The target is a helix-turn-helix protein from Hyphomicrobiales, possibly one domain of a longer chain. Proteins of this fold commonly bind DNA. The binder is a 72-residue minibinder, and the template is always the best design so far.

Target sequence: MAHVSSHTSVQPDEWLCTKEVARLTKLSPSLYEKARLPGRWNGLPWYKIGGRVLYRKSEVLAWMDSFRIEGGVRHV

Starting binder, the first template: SPEEDEREKRRIMRKIREMISELEEYMKEGYISEELLMKLKMLVDLAEDLETVRTVFEMIFNTLEKVKAKAQ

In silico complex, binder last:
Amino acid sequence: MAHVSSHTSVQPDEWLCTKEVARLTKLSPSLYEKARLPGRWNGLPWYKIGGRVLYRKSEVLAWMDSFRIEGGVRHV
Amino acid sequence: SPEEDEREKRRIMRKIREMISELEEYMKEGYISEELLMKLKMLVDLAEDLETVRTVFEMIFNTLEKVKAKAQ
Repeated sequence: MAHVSSHTSVQPDEWLCTKEVARLTKLSPSLYEKARLPGRWNGLPWYKIGGRVLYRKSEVLAWMDSFRIEGGVRHV
Repeated sequence: SPEEDEREKRRIMRKIREMISELEEYMKEGYISEELLMKLKMLVDLAEDLETVRTVFEMIFNTLEKVKAKAQ
């Protein structure tokens, strides 16, 4: 299984389409499509590249982390 | 069935509204930022299908549980 992959790597940032973001976050593609409409806000940057809407994986993960409660105490 | 899914969504949405009310009280006391609560409310507004409603419920439930622990 792991014969073609490296165990020690910092993954390069990658581009995700809306379906991939939805799968990663367990929120529907429809939610993200509506969030992009004018006057709507969700705090997740998106980009239009070559006629496609794309997201940076690092920004999706940071957006998910923004729902974490801050307070200087780690939780598990 | 679609009818059962709609009933389940309404039941979960009632629980979400109750949890949001609790979070609003904690926000007044400084245990959760207004920004975070607004983001959660926006997810609630955008959730339409049962699976998404369940994910949003879990996010809010986890947030409320952490806020309660912090307030103790």

Every structure and every effect described here is a model-based prediction; none has been tested experimentally.

The site on the target combines greasy and polar features. Leu31, Trp63 and Phe67 lie in helices and offer hydrophobic surface, joined by Leu27, Trp41 and Ile69 from loops. Around them are the positive charge of Lys34 and the polar groups of Ser28 and Ser66. In the starting model, the binder's helix 2 places Leu36, Leu40 and Leu43 against target Phe67, while Leu46 reaches Leu31, Lys34 and Ala35. Helix 3 runs from Thr52 and Thr55, near target Leu27, through Met59 at Phe67, to Thr63, Lys66, Val67 and Lys70 at Ile69.

## Design 1: Thr52 to Ser

This mutation, in helix 3 of the binder, is predicted to diminish binding, so the template stays as it is. Thr52 contacts target Leu27 and hydrogen-bonds to the backbone of Ser28. Ser52 keeps the hydrogen bond but loses Leu27, and elsewhere binder Lys39 loses its contact with target Trp41. Serine lacks threonine's methyl group, which probably accounts for the lost hydrophobic contact.

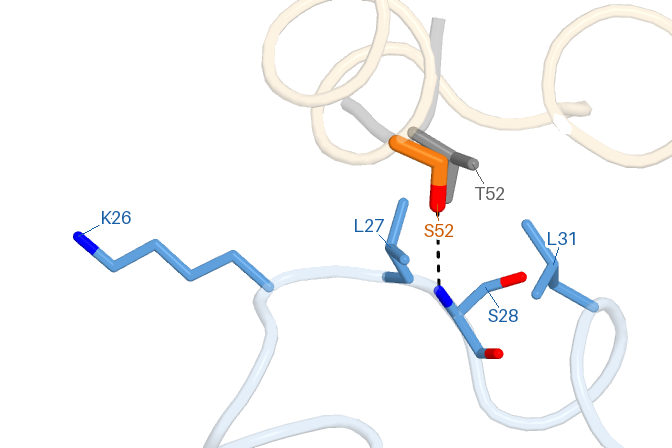
Close-up of Thr52 to Ser, with the old side chain in gray, the new one in orange and target residues Lys26, Leu27, Ser28 and Leu31 in blue. In every panel, a dashed line is a polar contact in that particular model; the text counts only contacts that most of the models share.

## Design 2: Asp49 to Tyr

Predicted affinity decreases sharply with this mutation in the loop before helix 3, and the template is unchanged. Asp49 makes only marginal contact with target Ser28. The model does not settle on a reliable placement for Tyr49, so the contacts cannot explain the drop. One possibility is that a large aromatic ring fits poorly where a small acidic side chain sat.

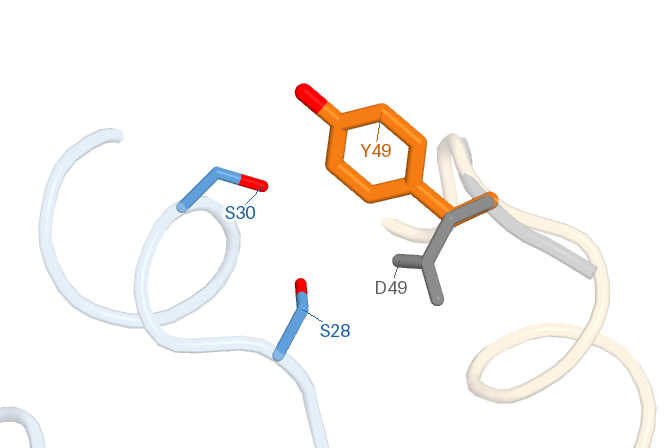
Close-up of Asp49 to Tyr, with target residues Ser28 and Ser30.

## Design 3: Leu40 to Arg

In the middle of helix 2, this mutation is predicted to weaken binding, and the template is kept. Leu40 rests against target Phe67. Arg40 of the binder still does so and adds a hydrogen bond to the Phe67 backbone, yet neighboring Leu36 loses its own contact with Phe67. The new hydrogen bond evidently does not compensate, perhaps because a charged side chain is costly in a greasy patch.

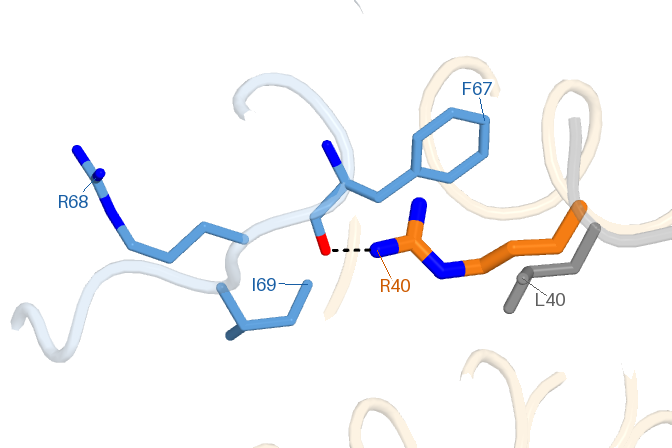
Close-up of Leu40 to Arg, with target residues Phe67, Arg68 and Ile69.

## Design 4: Val56 to Tyr and Lys66 to Trp

Together, these two helix 3 mutations are predicted to diminish binding greatly; the template does not change. Val56 only grazes target Leu27, while Lys66 lies against Ile69. Neither new aromatic side chain has a dependable modelled position. Both replacements are much bulkier than valine or differ from lysine in charge, so a poor fit is plausible, but the pair cannot show which mutation does the harm.

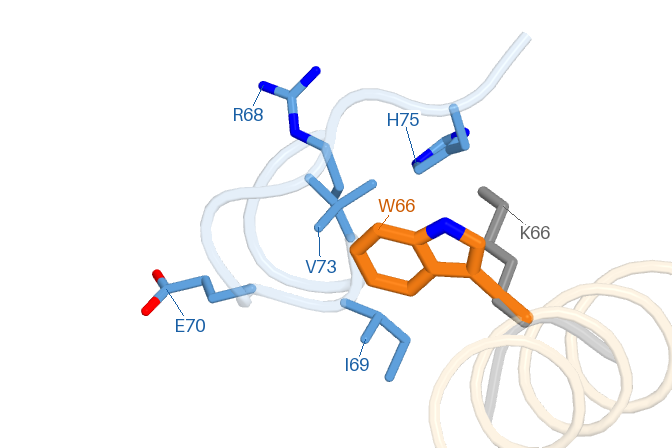
Close-up of Lys66 to Trp, with the variant laid onto the earlier design's pose and target residues Arg68, Ile69, Glu70, Val73 and His75 drawn.

## Design 5: Thr52 to His and Thr55 to Gln

This pair, near the start of helix 3, brings a large predicted loss of affinity, and the template stays. In the template, Thr52 touches target Leu27 and hydrogen-bonds to the Ser28 backbone; Thr55 touches Lys26 and Leu27 and hydrogen-bonds to the Lys26 backbone. The model gives neither His52 nor Gln55 a trustworthy placement. Both are larger than threonine, which may disturb this compact polar corner, though their separate effects remain unknown.

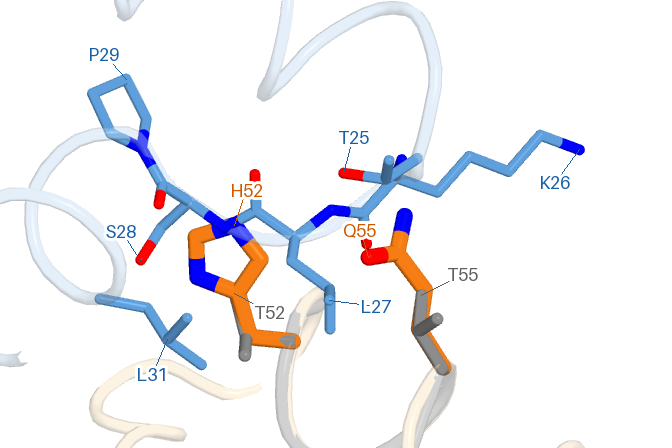
Close-up of Thr52 to His and Thr55 to Gln, with the variant laid onto the earlier design's pose and target residues Thr25 to Pro29 and Leu31 drawn.

## Design 6: Thr63 to Ile and Lys70 to Tyr

Further along helix 3, this pair is predicted to boost binding, and the design becomes the new template. Thr63 touches target Ile69; Ile63 keeps that contact and adds Phe67. Lys70 also touches Ile69, whereas Tyr70 makes only slight contact with Gly71 and Val73. Isoleucine's larger hydrophobic surface is a likely contributor, but the two mutations arrive together, so neither can take the credit alone.

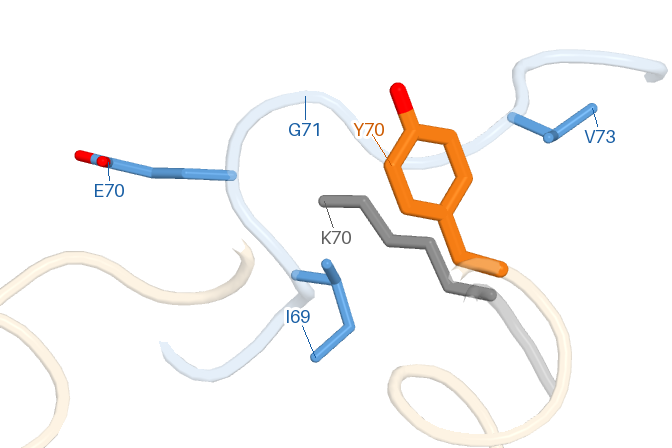
Close-up of Lys70 to Tyr, with target residues Ile69, Glu70, Gly71 and Val73.

## Design 7: Met59 to Phe

With this mutation in the middle of helix 3, predicted affinity increases by a large margin, and Phe59 is carried forward in the new template. Met59 touches only target Phe67, but Phe59 reaches Leu27, Met64 and Phe67. An aromatic ring probably suits this hydrophobic pocket better than methionine's flexible chain.

The surroundings change too. Binder Lys39 gains a hydrogen bond to the Ser66 backbone, the backbone of Asp45 bonds to target Arg40, and Leu46 now touches Arg40. In exchange, the Leu46 backbone loses its bond to Lys34, and Asp49 and Thr52 lose hydrogen bonds at Ser28.

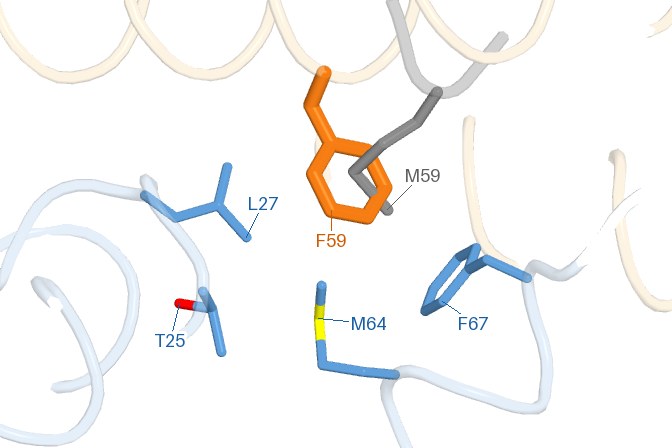
Close-up of Met59 to Phe, with target residues Thr25, Leu27, Met64 and Phe67.

## Design 8: Asp45 to Tyr

This helix 2 mutation is predicted to diminish binding strongly, leaving the template in place. Asp45 hydrogen-bonds to target Arg40 through its backbone. Tyr45 both hydrogen-bonds to Arg40 and lies against it, so the local contact looks richer. Elsewhere, however, Glu48 loses its salt bridge with Arg40, Lys39 its bond to the Ser66 backbone, and Asp49 its bond to Ser30. Removing a negative charge close to a positively charged arginine may be part of the cost.

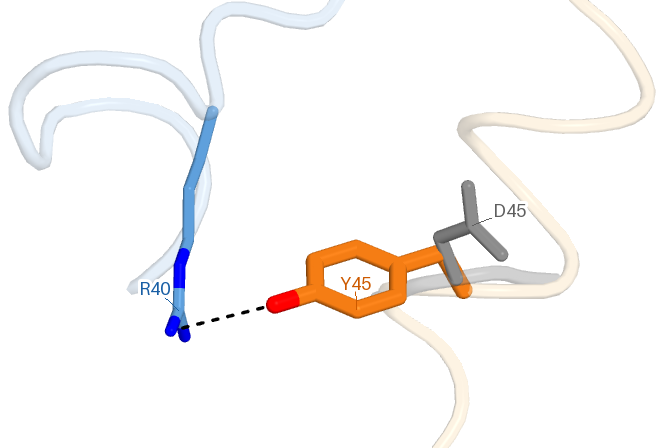
Close-up of Asp45 to Tyr, with target residue Arg40.

## Design 9: Ile32 to Pro

Predicted affinity falls steeply when this loop residue, just ahead of helix 2, is changed; the template holds. Ile32 lightly touches target Ile69 and His75, and Pro32 retains only the light touch on Ile69. That small local loss does not explain so large a drop. Farther away, Lys39 loses its bond to the Ser66 backbone, while Asp45 and Leu46 lose their contacts with Arg40. Proline's rigid ring may shift the loop, and some bonds at Ser28 return without rescuing the design.

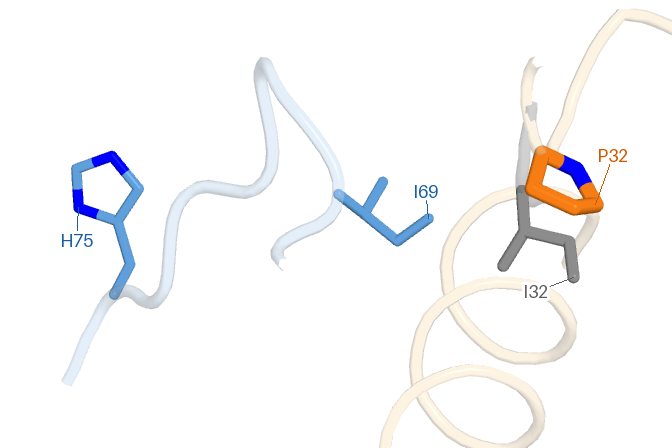
Close-up of Ile32 to Pro, with target residues Ile69 and His75.

## Design 10: Phe59 to Met and Val67 to Ala

Putting methionine back at position 59 while trimming Val67, both in helix 3, is predicted to reduce binding, and the template is retained. Phe59 touches target Leu27, Met64 and Phe67; Met59 loses Leu27. Val67 sits against Ile69, which Ala67 hardly reaches. Both changes reduce hydrophobic contact, a reasonable explanation for the loss, but their shares cannot be separated. The Arg40 contacts of Asp45 and Leu46 also disappear.

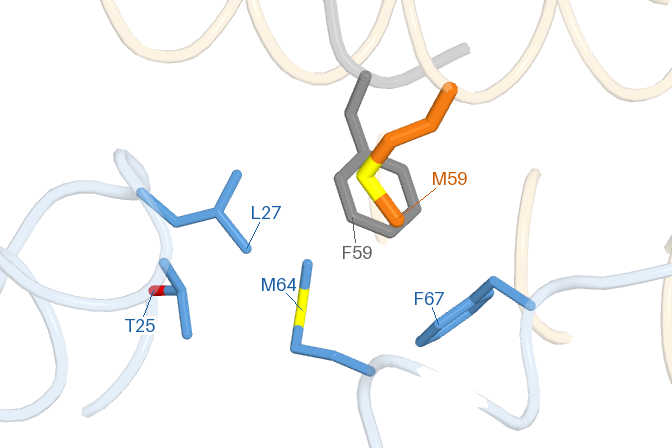
Close-up of Phe59 to Met, with target residues Thr25, Leu27, Met64 and Phe67.

## Design 11: Leu46 to Ile

This mutation near the end of helix 2 is predicted to diminish binding severely, so the template remains. Leu46 touches target Leu31, Lys34, Ala35 and Arg40. Ile46 keeps most of these, exchanging Lys34 for Trp41. In helix 3, Thr55 loses its bond to the Ser28 backbone and Lys66 its contact with Ile69. The two side chains are equal in size and hydrophobicity but branch differently, so shape may matter here; the contacts alone do not account for the severity.

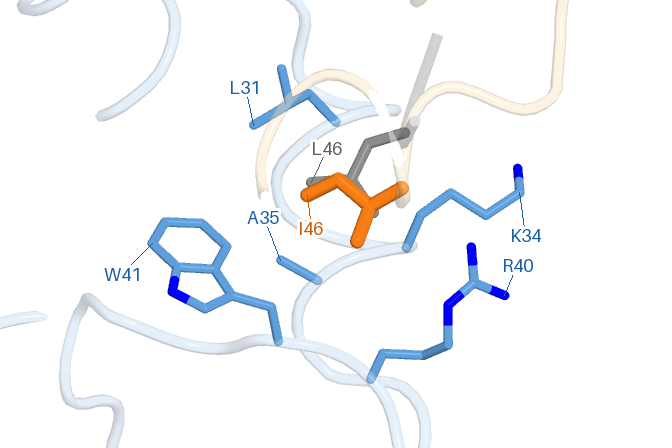
Close-up of Leu46 to Ile, with target residues Leu31, Lys34, Ala35, Arg40 and Trp41.

## Design 12: Tyr70 to Ala

Near the end of helix 3, this mutation causes a large predicted drop in affinity. The template keeps Tyr70. In the current template, that residue lies against target Gly71 and Gly72 and hydrogen-bonds to the Val73 backbone. Ala70 merely brushes Gly72. Alanine has neither the ring nor the hydroxyl group, which plausibly explains the direct losses. Lys39, Glu51 and Thr55 also lose contacts with target serines.

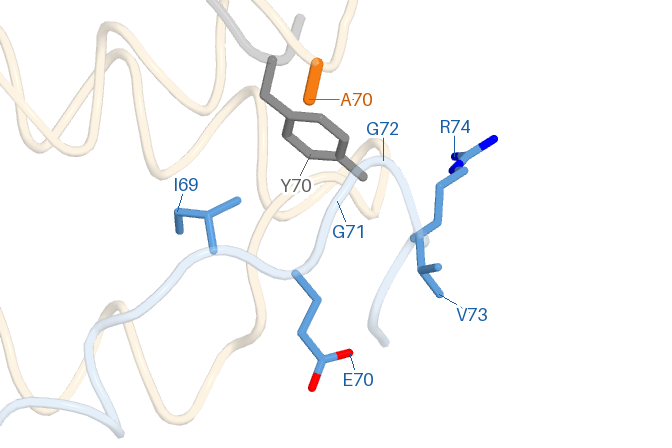
Close-up of Tyr70 to Ala, with target residues Ile69 to Arg74.

## Design 13: Lys39 to Met and Val56 to His

One mutation is in helix 2 and the other in helix 3; together they are predicted to weaken binding greatly, and neither is kept. Lys39 hydrogen-bonds to target Ser66, both side chain and backbone, and rests against Phe67. Val56 barely meets Leu27 and Leu31. Neither replacement is placed reliably. Methionine cannot supply lysine's charged, hydrogen-bonding group, a plausible source of loss, though His56 may contribute as well.

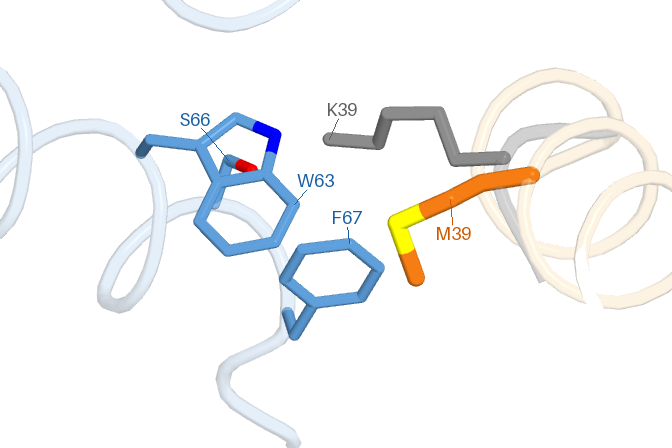
Close-up of Lys39 to Met, with the variant laid onto the earlier design's pose and target residues Trp63, Ser66 and Phe67 drawn.

## Design 14: Phe59 to Tyr and Lys66 to Pro

For this helix 3 pair, predicted affinity decreases by a wide margin, and the template stands. Tyr59 keeps target Leu27 and Phe67 and gains a hydrogen bond to the Thr25 backbone, but loses Met64. Pro66 only skims Ile69, where Lys66 made fuller contact. Proline is generally unfavorable inside a helix, so it may well be harmful here, but the effect of Tyr59 cannot be isolated.

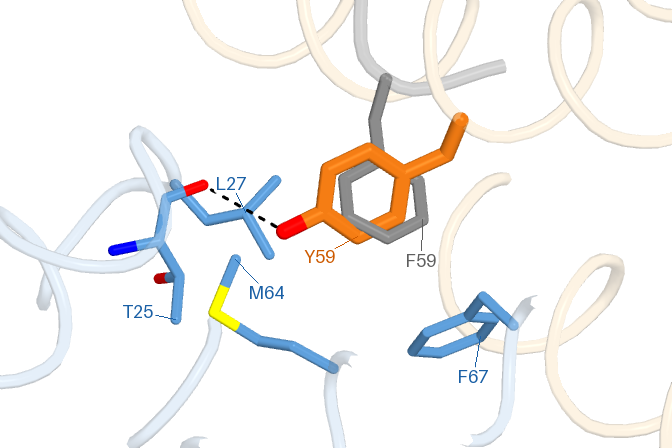
Close-up of Phe59 to Tyr, with target residues Thr25, Leu27, Met64 and Phe67.

## Design 15: Asp49 to His

A second mutation at this loop position is also predicted to diminish binding strongly, and Asp49 stays in the template. There, Asp49 hydrogen-bonds to target Ser30. His49 loses that bond and comes only loosely near Lys34, while Tyr70 loses its contact with Gly71. Histidine does not carry aspartate's negative charge, which may make it a poorer neighbor for the basic residues nearby.

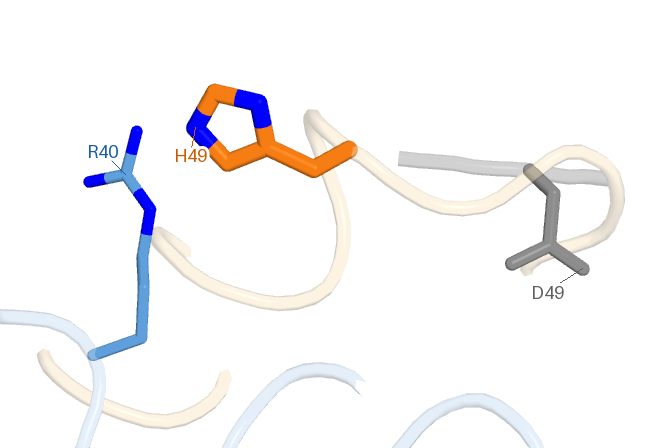
Close-up of Asp49 to His, with the old binder laid onto the new pose and target residue Arg40 drawn.

## Design 16: Asp49 to Leu

Leucine at the same position again lowers predicted affinity by a large amount, and the template is unaltered. The bond from Asp49 to target Ser30 is gone, and Leu49 holds no lasting contact with the target. Lys66 also loses Ile69. Leucine's side chain cannot hydrogen-bond, so it probably cannot replace what aspartate provides.

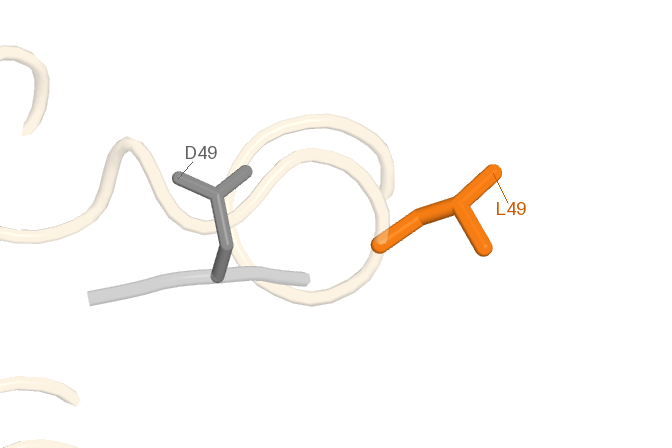
Close-up of Asp49 to Leu, with the old binder laid onto the new pose and no target residue close enough to be drawn.

## Design 17: Glu51 to Ala and Ile63 to Leu

These two helix 3 mutations together are predicted to diminish binding markedly, and the template is not replaced. Glu51 sits against target Ser28, whereas Ala51 has no stable contact. Ile63 touches Phe67 and Ile69, but Leu63 keeps only Ile69. Thr55 and Lys66 lose contacts too. Reduced contact at both positions fits the result, without showing which mutation matters more.

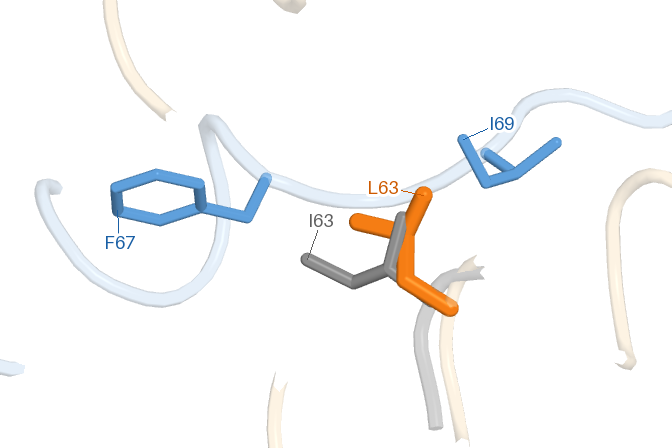
Close-up of Ile63 to Leu, with target residues Phe67 and Ile69.

## The best design

The best design overall is the template reached with Met59 to Phe. It differs from the start at three positions, Phe59, Ile63 and Tyr70, and its predicted affinity is far higher.

Final binder: SPEEDEREKRRIMRKIREMISELEEYMKEGYISEELLMKLKMLVDLAEDLETVRTVFEFIFNILEKVKAYAQ

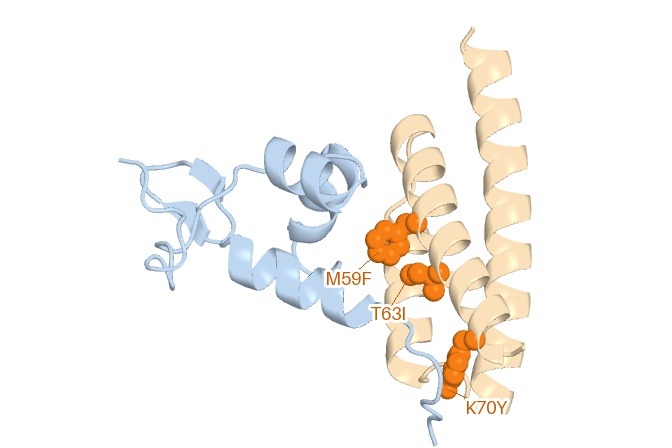
The whole final complex, with the target in pale blue, the binder in pale orange and the side chains that differ from the start as orange spheres.

## What this target wants from a binder

The predictions favor a hydrophobic core around target Phe67. Position 59 carries much of it and prefers phenylalanine: the gain over methionine is isolated, while the case against tyrosine is clouded by a partner mutation. Leucine is favored at 40 over arginine and at 46 over isoleucine, so both greasiness and shape seem to count. Isoleucine at 63 looks suitable, but it was never varied alone.

Around that core, the predictions favor specific polar groups. Aspartate at 49 is the clearest case, since tyrosine, histidine and leucine each fare much worse there. Aspartate at 45 also outperforms tyrosine, in keeping with a site that contains Lys34 and Arg40. Threonine at 52 beats serine, combining a hydrogen bond with a small greasy contact. Lysine at 39 appears useful for reaching Ser66, though its replacement was tested only alongside another.

At the far end of helix 3, tyrosine at 70 is clearly preferred to alanine, as it can cover the glycines and bond to the Val73 backbone. Its advantage over the original lysine is not isolated.

The predictions advise against proline at 32, and against charge in the greasy center. They also urge caution with bulky or polar replacements at 56 and with tryptophan or proline at 66, although those were always tested in pairs. Finally, a new hydrogen bond is no guarantee of improvement: Arg40 and Tyr45 in the binder each gain one, and both designs are predicted to bind less well.